Recognition of a phenylalanine-tRNA ligase domain by an antibody Fv

The starting design is an antibody Fv of 239 residues, modelled against the tRNA-binding domain of the phenylalanine-tRNA ligase beta subunit from Mesomycoplasma hyopneumoniae. It sits mainly on loops and strands of the target. All structures and binding outcomes described here come from computation, not from measurement.

Target sequence: LNEISGIKFGQILEIRKNPEADNLWICKVQFADKIREIQTTAKNVIENKQVLAFIPGSKSGNTTFLAKKLRGHISEGMLISAAELGFNKHLLNSELDQGVLVFDPIFDLESNPLK

Starting design: VH: EVQLVESGGGLVQPGGSLRLSCAASGFTFSDYYMNWVRQAPGKGLEWVGEILSKSKSYTTHYAESVKGRFTISRDDSKNSLYLQMNSLKTEDTAVYYCARLVKLSEDPNYEIYILDPWGQGTTVTVSS VL: DIVMTQTPLSLSVTPGQPASISCKSSQSLLLSSGNNGLNWVLQKPGQSPQRLIYEASNRFSGVPDRFSGSGSGTDFTLKISRVEAEDVGVYYCMQGLDLPTFGQGTKLEIK

The two are predicted to dock like this:
């Protein structure tokens, strides 16, 4: 259903807990153009690993992603799990994947993840 | 049965002070963030503030309209939530509800909260 | 603050007829799952507020199936397919992604 565009590779520089939330993490994420702070409930985020993210202006179907306030702090993106990419949830349920896609830092941040 | 009961409302003059209490039962009070919400006569619901759990150092947040005048506190040993209201104004006239903030479910990137349950409310009237 | 805007603010409905209430948020409430962090709350006359709908479209236990929620992103709708006398009250949309905020309320009356 959802055609996705404008997602980017980012590299996690720092992780801290949102002190006003139960299990939200605030990740400082380096993108090709700038650093963004992005919140996630994912427990598998790790400093120096790479992620995929929606950033302001990314699209899913007819929806354009915009920054959000979450528990007193802004979130400038959304880290991507396999579910956001349209993978079958039944395949994912047999994997202990309650987090987002995380990569060793091998990607050029300028590269287009959709190619 | 999960239950919240407010008390301490009454009539007070502008500039006065009042302390509201909320007694909790039927759940582990110390595990939950607690909120105050008010409703002026004939008006809608207005969030007043919150207090987090001990593990979050009892951090508080307030609506701009009450910041500096109202203080939320809690005593986990008494299962009690408090609202200290100082420098009261006529626009503070309302029914005051306490409500438990509950995490409904986790999304891969978001926490989603609701207020459940709500107390029955206690009425504060600020008038000359 | 996330501003929640409801329309209409008042609604008078003949029993058995449908009702529809709109809610707009100043921030997208869309979640990773495709669900939305939008809740509906009902305050019946003389009562405290009570939960009705969570994640835009899911009824809480005990809520009749004549209540349905829909919408995504910033635009949401609550519908009652056939209004009954017990449905009288004020309906609020609410978000809990940030510090809680409420719409202005929609008063539903029976004619």
């Amino acid at each position: 259903l959802n055609e996705i565009s404008g997602i980017k590779f980012g590299q996690i520089l720092e992780i801290r807990k949102n002190p006003e939330a139960d299990n939200l993490w605030i990740c400082k994420v380096q993108f090709a153009d700038k650093i963004r702070e992005i919140q996630t409930t994912a427990k598998n985020v790790i400093e120096n690993k790479q992620v995929l993210a929606f950033i302001p202006g990314s699209k899913s179907g007819n929806t354009t992603f915009l920054a959000k306030k979450l528990r007193g702090h802004i979130s400038e993106g959304m880290l991507i799990s396999a579910a956001e990419l349209g993978f079958n949830k039944h395949l994912l349920n047999s994997e202990l994947d309650q987090g987002v896609l995380v990569f060793d830092p091998i990607f050029d941040l300028e590269s287009n993840p959709l190619k | 049965e999960v239950q919240l009961v407010e008390s301490g409302g009454g009539l007070v003059q502008p500039g006065g002070s009042l302390r509201l209490s909320c007694a909790a039962s039927g759940f582990t009070f110390s595990d939950y963030y607690m909120n105050w919400v008010r409703q002026a006569p004939g008006k809608g619901l207005e969030w007043v503030g919150e207090i987090l759990s001990k593990s979050k150092s009892y951090t508080t947040h307030y609506a701009e309209s009450v910041k500096g005048r109202f203080t939320i506190s809690r005593d986990d040993s008494k299962n009690s939530l408090y609202l200290q209201m100082n420098s009261l104004k006529t626009e503070d006239t309302a029914v005051y509800y306490c409500a438990r903030l509950v995490k409904l479910s986790e999304d891969p990137n978001y926490e989603i909260y609701i207020l459940d349950p709500w107390g029955q409310g206690t009425t504060v009237t600020v008038s000359s | 603050d996330i501003v929640m805007t409801q329309t209409p603010l008042s609604l008078s409905v003949t029993p058995g007829q449908p009702a529809s209430i709109s809610c707009k948020s100043s921030q997208s409430l869309l979640l990773s799952s495709g669900n939305n962090g939008l809740n509906w709350v009902l305050q019946k006359p003389g009562q405290s507020p009570q939960r009705l709908i969570y994640e835009a479209s899911n009824r809480f236990s005990g809520v009749p199936d004549r209540f349905s929620g829909s919408g995504s992103g910033t635009d949401f709708t609550l519908k009652i397919s056939r209004v009954e006398a017990e449905d009288v009250g004020v309906y609020y949309c609410m978000q809990g992604l940030d510090l809680p905020t409420f719409g202005q309320g929609t008063k539903l009356e029976i004619k």

Residues are numbered sequentially along each chain, not by an antibody scheme. CDR-H3 supplies much of the interface. The backbone of heavy-chain Asp107 and Pro108 hydrogen-bonds to the target stretch from Thr40 to Ala42, heavy-chain Asn109 reaches target Met78 and Leu79, and heavy-chain Glu111 meets the target loop from Asp22 to Leu24. Salt bridges join heavy-chain Lys103 to target Asp22 and heavy-chain Glu50 to target Arg71. The light chain lies along the target from Lys68 to Gly72.

The first design carries heavy-chain Y110Q, in CDR-H3, and is predicted to bind about as well as the start. The tyrosine rests against target Lys68, Leu70 and Met78. Glutamine keeps the Leu70 contact and hydrogen-bonds to Lys68, which suggests that the aromatic ring is dispensable. The starting design remains the current lead.

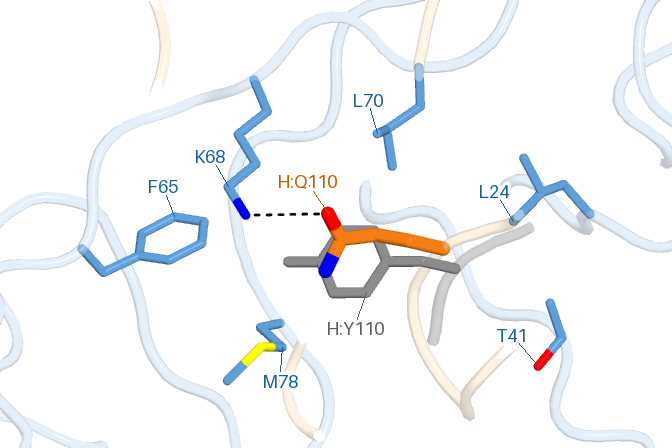
Heavy-chain Y110Q, with the old side chain in gray, the new one in orange, and target residues including Lys68, Leu70 and Met78 in blue. These views use one predicted model apiece and draw its polar contacts as dashes; a bond that most other predictions lack is treated as absent in the text.

With heavy-chain N109D, the Fv is predicted to bind worse. Asparagine hydrogen-bonds to target Thr40 and the backbone of Leu79, and through its own backbone to Thr41, whereas aspartate retains only the contact with Met78. The two side chains have similar shapes, so the likely cause is the exchange of a neutral hydrogen-bond donor for a charged group that can only accept. Asparagine stays.

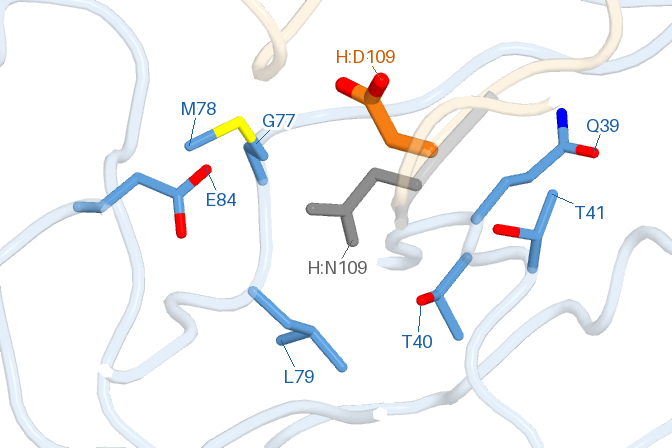
Heavy-chain N109D among target Thr40, Thr41, Met78 and Leu79.

Heavy-chain D107N, in the same loop, is predicted to bind worse than the current lead and is dropped. Either residue makes the same backbone hydrogen bond to target Thr41, so the local contacts do not explain the result. Nearby, heavy-chain Tyr110 loses touch with target Lys68 and Met78, a possible sign that the aspartate helps position the loop.

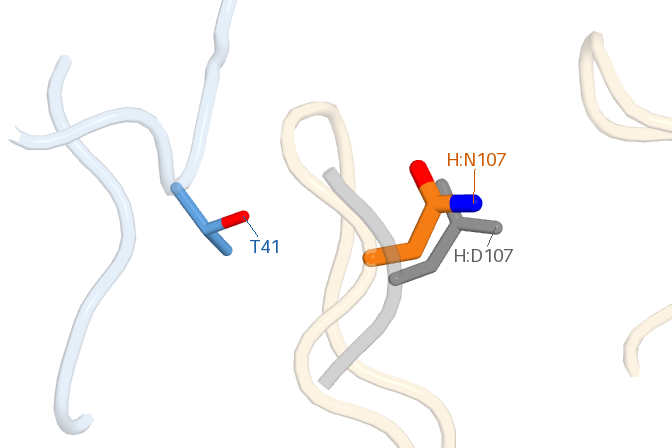
Heavy-chain D107N beside target Thr41.

Combining heavy-chain E106N and N109D gives a design predicted to bind far worse. Position 106 has no stable contact with the target before or after. Position 109 gives up its hydrogen bonds and its place against target Met78, touching only Thr41, and the contacts of neighbouring heavy-chain Pro108 shift. The loss agrees with N109D alone, though its greater size may reflect a rearrangement of the doubly mutated loop. Neither mutation is kept.

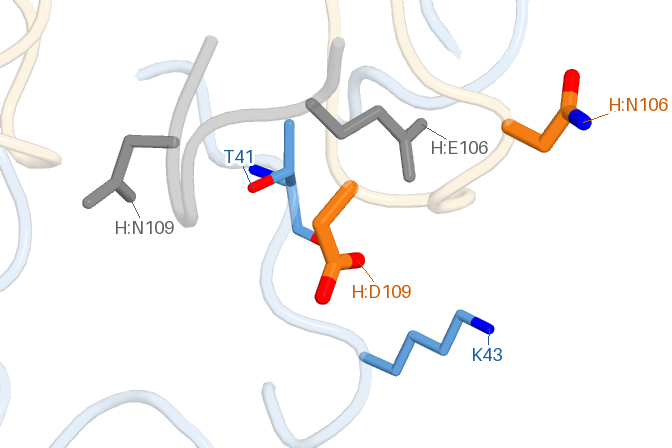
Heavy-chain E106N and N109D near target Thr41 and Lys43, with the old binder laid onto the new pose.

The design with heavy-chain E111H is predicted to bind far worse and is set aside. The glutamate hydrogen-bonds to the backbone of target Asp22, Asn23 and Leu24, despite the nearby negative charge of Asp22. A carboxylate suits a run of backbone amides, and a rigid imidazole may fit there poorly. The mutant cannot be placed reliably on the target, however, so its contacts are unknown.

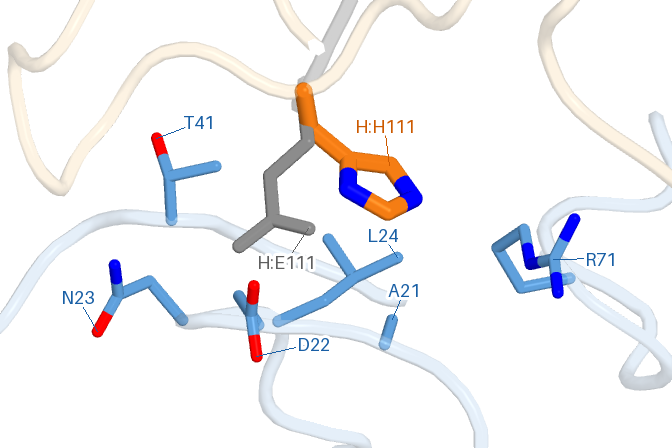
Heavy-chain E111H with target Asp22, Asn23 and Leu24.

Heavy-chain P108V and Y110S together yield a design that is predicted to bind better. Valine preserves the backbone hydrogen bonds to target Thr40 and Thr41, and lies against Ala42 where proline makes a backbone bond. Serine keeps only the Leu70 contact of the tyrosine. Releasing the proline constraint or removing a bulky ring could help CDR-H3 settle, but the two effects cannot be separated. This design becomes the current lead.

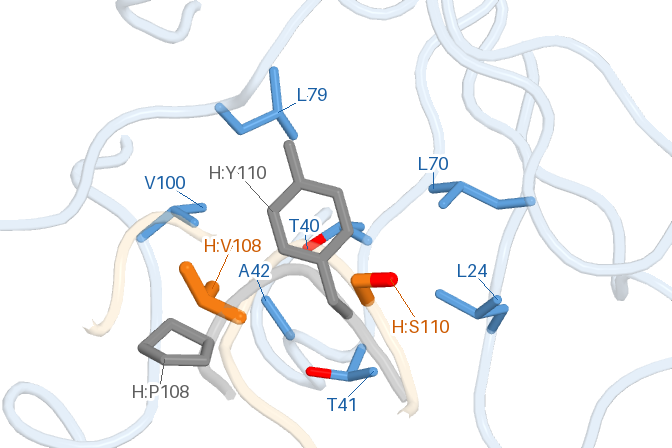
Heavy-chain P108V and Y110S with target Thr40, Thr41, Ala42 and Leu70.

Adding heavy-chain Y33F and S110L leaves predicted binding about the same. In CDR-H1, either aromatic residue at position 33 only grazes the target around Ala21, Asp22 and Arg71. Leucine at 110 reaches target Lys68 as well as Leu70, but the pair brings no net benefit and is not carried forward.

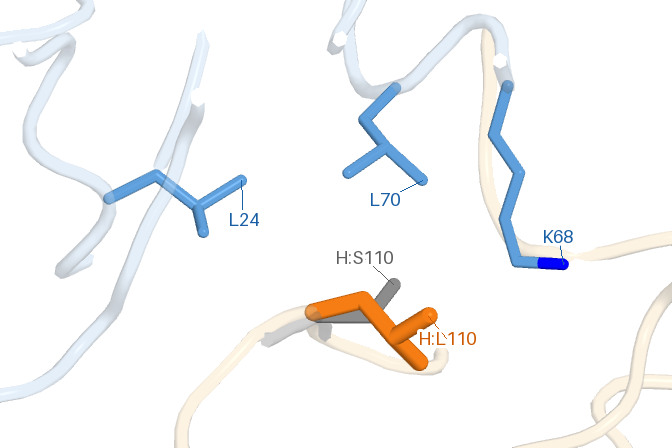
Heavy-chain S110L near target Leu24, Lys68 and Leu70.

Light-chain L99Y, in CDR-L3, is predicted to bind better. Leucine makes only glancing contact with target Arg71, while tyrosine lies against both Arg71 and Glu20 and hydrogen-bonds to the latter. Its flat ring and terminal hydroxyl appear well matched to these charged side chains, offering a surface to rest on and a donor for the carboxylate. The mutation joins the current lead.

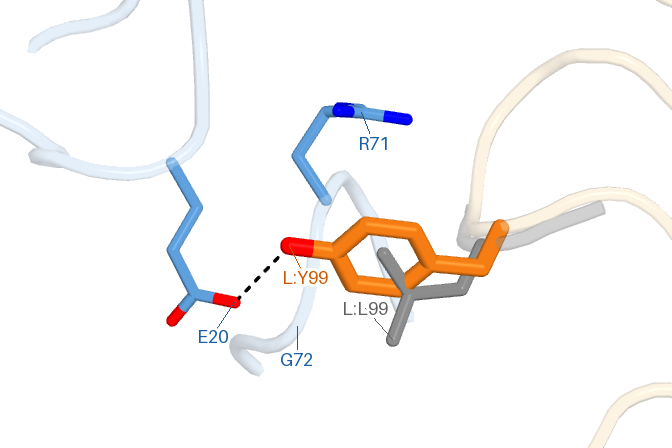
Light-chain L99Y with target Glu20, Arg71 and Gly72.

Heavy-chain Y33R makes no clear difference to predicted binding. Where tyrosine skims the surface, arginine forms a salt bridge with target Asp22 and a hydrogen bond to the backbone of Glu20. It also brings positive charge close to target Arg71, and heavy-chain His61 and Tyr113 lose hydrogen bonds to the target. Gains and costs plausibly cancel, and tyrosine stays.

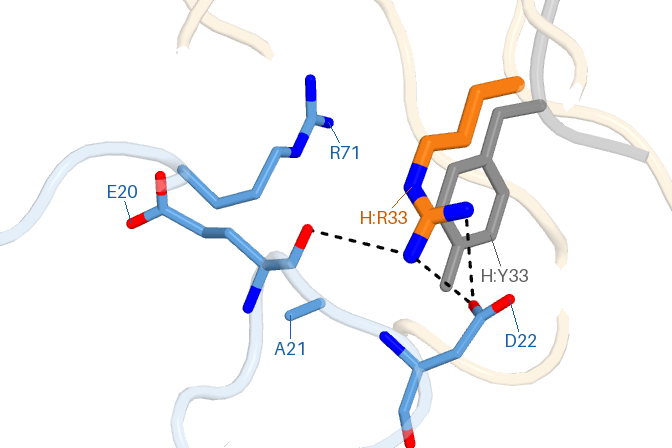
Heavy-chain Y33R among target Glu20, Asp22 and Arg71.

A design pairing heavy-chain L52Q with light-chain Y99W is predicted to bind worse. The glutamine, in CDR-H2, keeps leucine's contact with target Glu20 and adds a hydrogen bond to its backbone. Tryptophan covers target Glu20, Arg71 and Gly72 but lacks tyrosine's hydrogen bond, and heavy-chain His61 also parts from Glu20. Disturbed bonding around that glutamate may be responsible, though neither mutation can be blamed alone. Both are discarded.

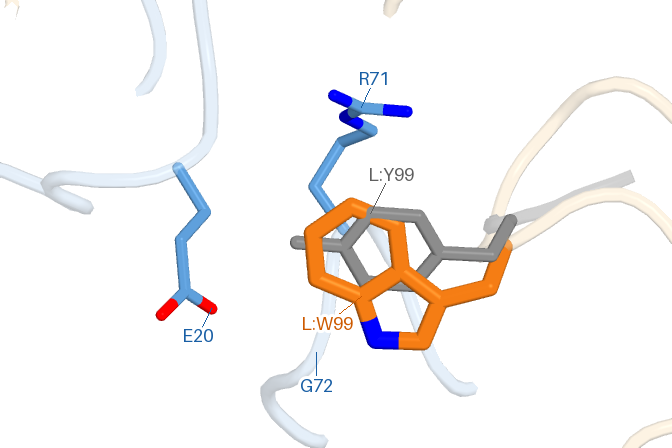
Light-chain Y99W beside target Glu20, Arg71 and Gly72.

With heavy-chain S110G, the design is predicted to bind slightly better. Serine rests against target Leu70, whereas glycine only brushes Leu24, Thr41 and Leu70. The new contacts appear elsewhere: heavy-chain Glu106 hydrogen-bonds to target Asn23, and heavy-chain Val108 reaches target Gln98 and Gly99. Glycine's backbone freedom may let its neighbours seat more closely. This design is now the current lead.

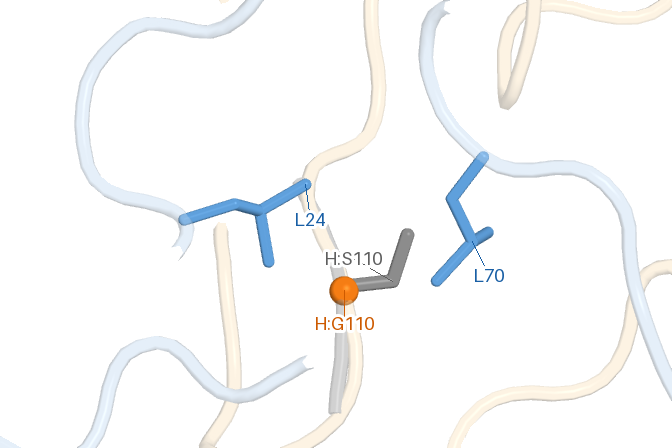
Heavy-chain S110G near target Leu24 and Leu70.

Heavy-chain E106A with V108N is predicted to bind about as well as the current lead. Alanine gives up contacts with target Asn23 and Thr41 but also removes a negative charge near Asp22. Asparagine loses valine's contacts with target Gln98, Gly99 and Val100, yet keeps the backbone bonds to Thr40 and Thr41, which may be what matters most at 108. The lead is unchanged.

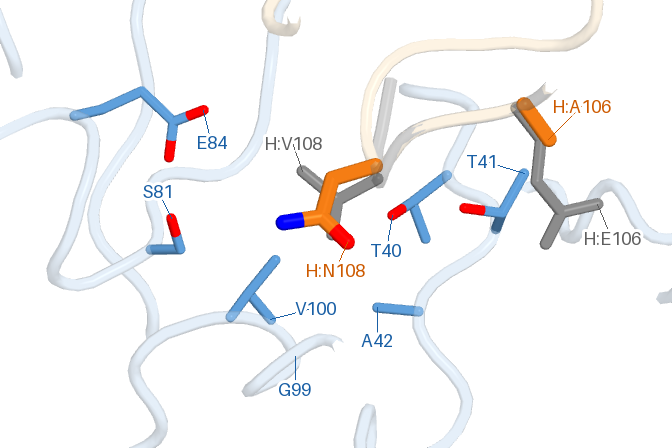
Heavy-chain E106A and V108N with target Thr40, Thr41, Gly99 and Val100.

Heavy-chain E111L gives a design predicted to bind slightly worse. Leucine cannot make glutamate's hydrogen bonds to the backbone of target Asp22 and Asn23, and leans on Leu24 and Thr41 instead. Heavy-chain Lys103 loses its salt bridge to target Asp22, while heavy-chain Tyr33 gains hydrogen bonds to that residue. Such partial compensation may be why leucine costs much less than histidine. Glutamate is retained.

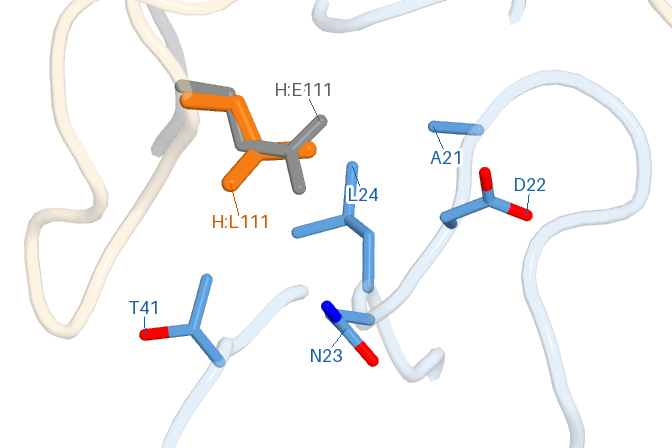
Heavy-chain E111L among target Asp22, Asn23, Leu24 and Thr41.

After light-chain L30R, in CDR-L1, predicted binding is essentially unchanged. The backbone hydrogen bond to target Lys68 persists, and arginine adds a bond to Thr63. Such a polar contact may do little more than replace one with water, and some CDR-H3 contacts are lost at the same time. The mutation is not adopted.

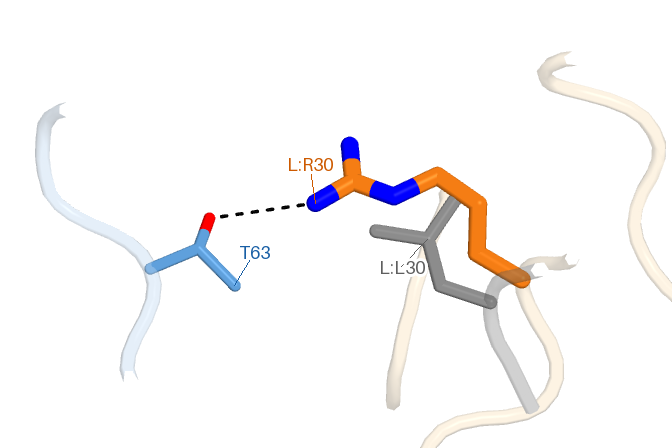
Light-chain L30R beside target Thr63.

On its own, heavy-chain Y33F is predicted to bind much like the current lead. Tyrosine makes only faint contact with the target, and phenylalanine settles against Ala21, while heavy-chain Val108 loses its contacts with target Gln98 to Val100. The hydroxyl seems unnecessary, but removing it offers no advantage and the lead stands.

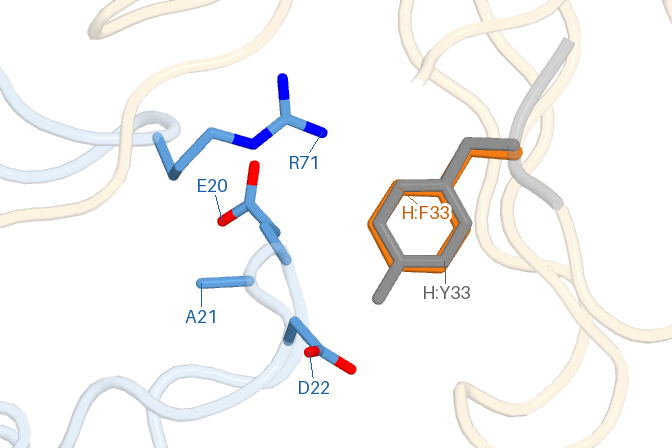
Heavy-chain Y33F with target Glu20, Ala21, Asp22 and Arg71.

Light-chain S32G leaves predicted binding about level. Serine touches target Met78 and hydrogen-bonds to Glu84, whereas glycine scarcely reaches either. This CDR-L1 hydrogen bond therefore appears to contribute little, although the current lead keeps its serine.

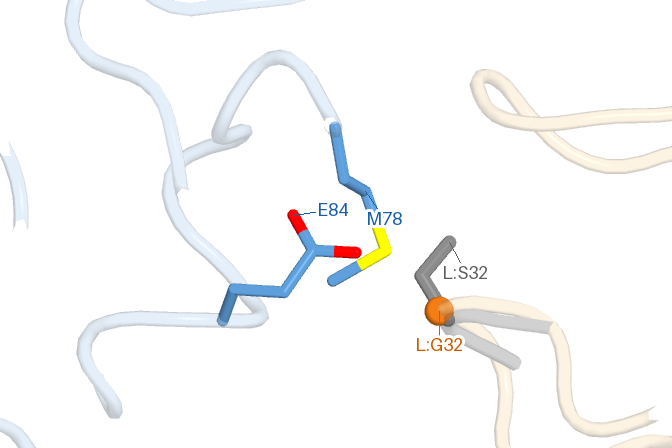
Light-chain S32G near target Met78 and Glu84.

Heavy-chain V108S together with light-chain L30W is predicted to bind neither clearly better nor worse. Serine sheds valine's contacts with target Gln98 to Val100, while tryptophan spreads over target Ser60, Thr63 and Met78. Both positions keep their backbone hydrogen bonds. The side-chain changes may offset each other or may each matter little, and neither is carried forward.

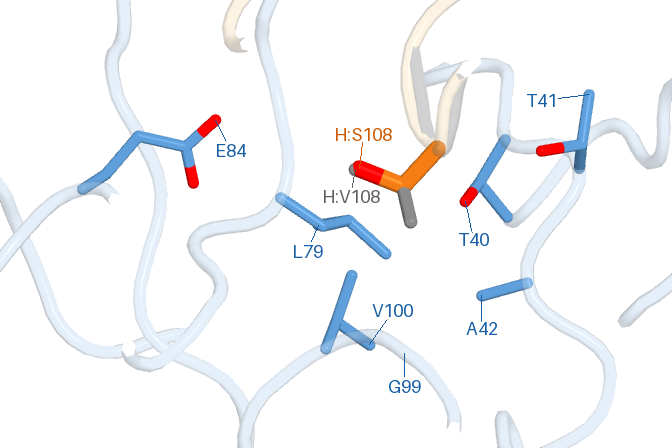
Heavy-chain V108S with target Thr40, Thr41, Gly99 and Val100.

The best design overall carries heavy-chain P108V and Y110G, the latter reached by way of serine, and light-chain L99Y. It is predicted to bind far better than the start, and its interface is modelled with confidence.

Final design: VH: EVQLVESGGGLVQPGGSLRLSCAASGFTFSDYYMNWVRQAPGKGLEWVGEILSKSKSYTTHYAESVKGRFTISRDDSKNSLYLQMNSLKTEDTAVYYCARLVKLSEDVNGEIYILDPWGQGTTVTVSS VL: DIVMTQTPLSLSVTPGQPASISCKSSQSLLLSSGNNGLNWVLQKPGQSPQRLIYEASNRFSGVPDRFSGSGSGTDFTLKISRVEAEDVGVYYCMQGLDYPTFGQGTKLEIK

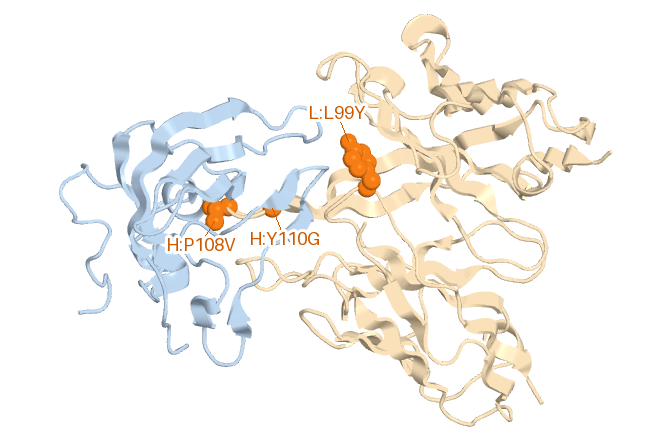
The whole final complex, with the target in pale blue, the binder in pale orange, and the side chains that differ from the start as orange spheres.

Against this target, the predictions favor a CDR-H3 whose backbone bonds to target Thr40 and Thr41, supported by specific polar side chains. These are an aspartate at heavy-chain 107, an asparagine at heavy-chain 109 that can donate to the backbone of target Leu79, and a glutamate at heavy-chain 111 facing the backbone of target Asp22 and Asn23. Heavy-chain 110 needs no bulk, and glycine has a slight edge over serine. Valine serves at heavy-chain 108, although asparagine and serine are tolerated in the pairs tried. At light-chain 99 the preferred residue is tyrosine, with its ring near target Arg71 and a hydrogen bond to Glu20. The salt bridges of heavy-chain Glu50 and Lys103 persist in the final design but are not tested by mutation.

The predictions disfavor aspartate at heavy-chain 109, asparagine at heavy-chain 107, histidine or, more mildly, leucine at heavy-chain 111, and the pairing of heavy-chain Gln52 with light-chain Trp99. Heavy-chain 33 and light-chain 30 and 32 accept the changes tried without a predicted gain, even where new contacts form.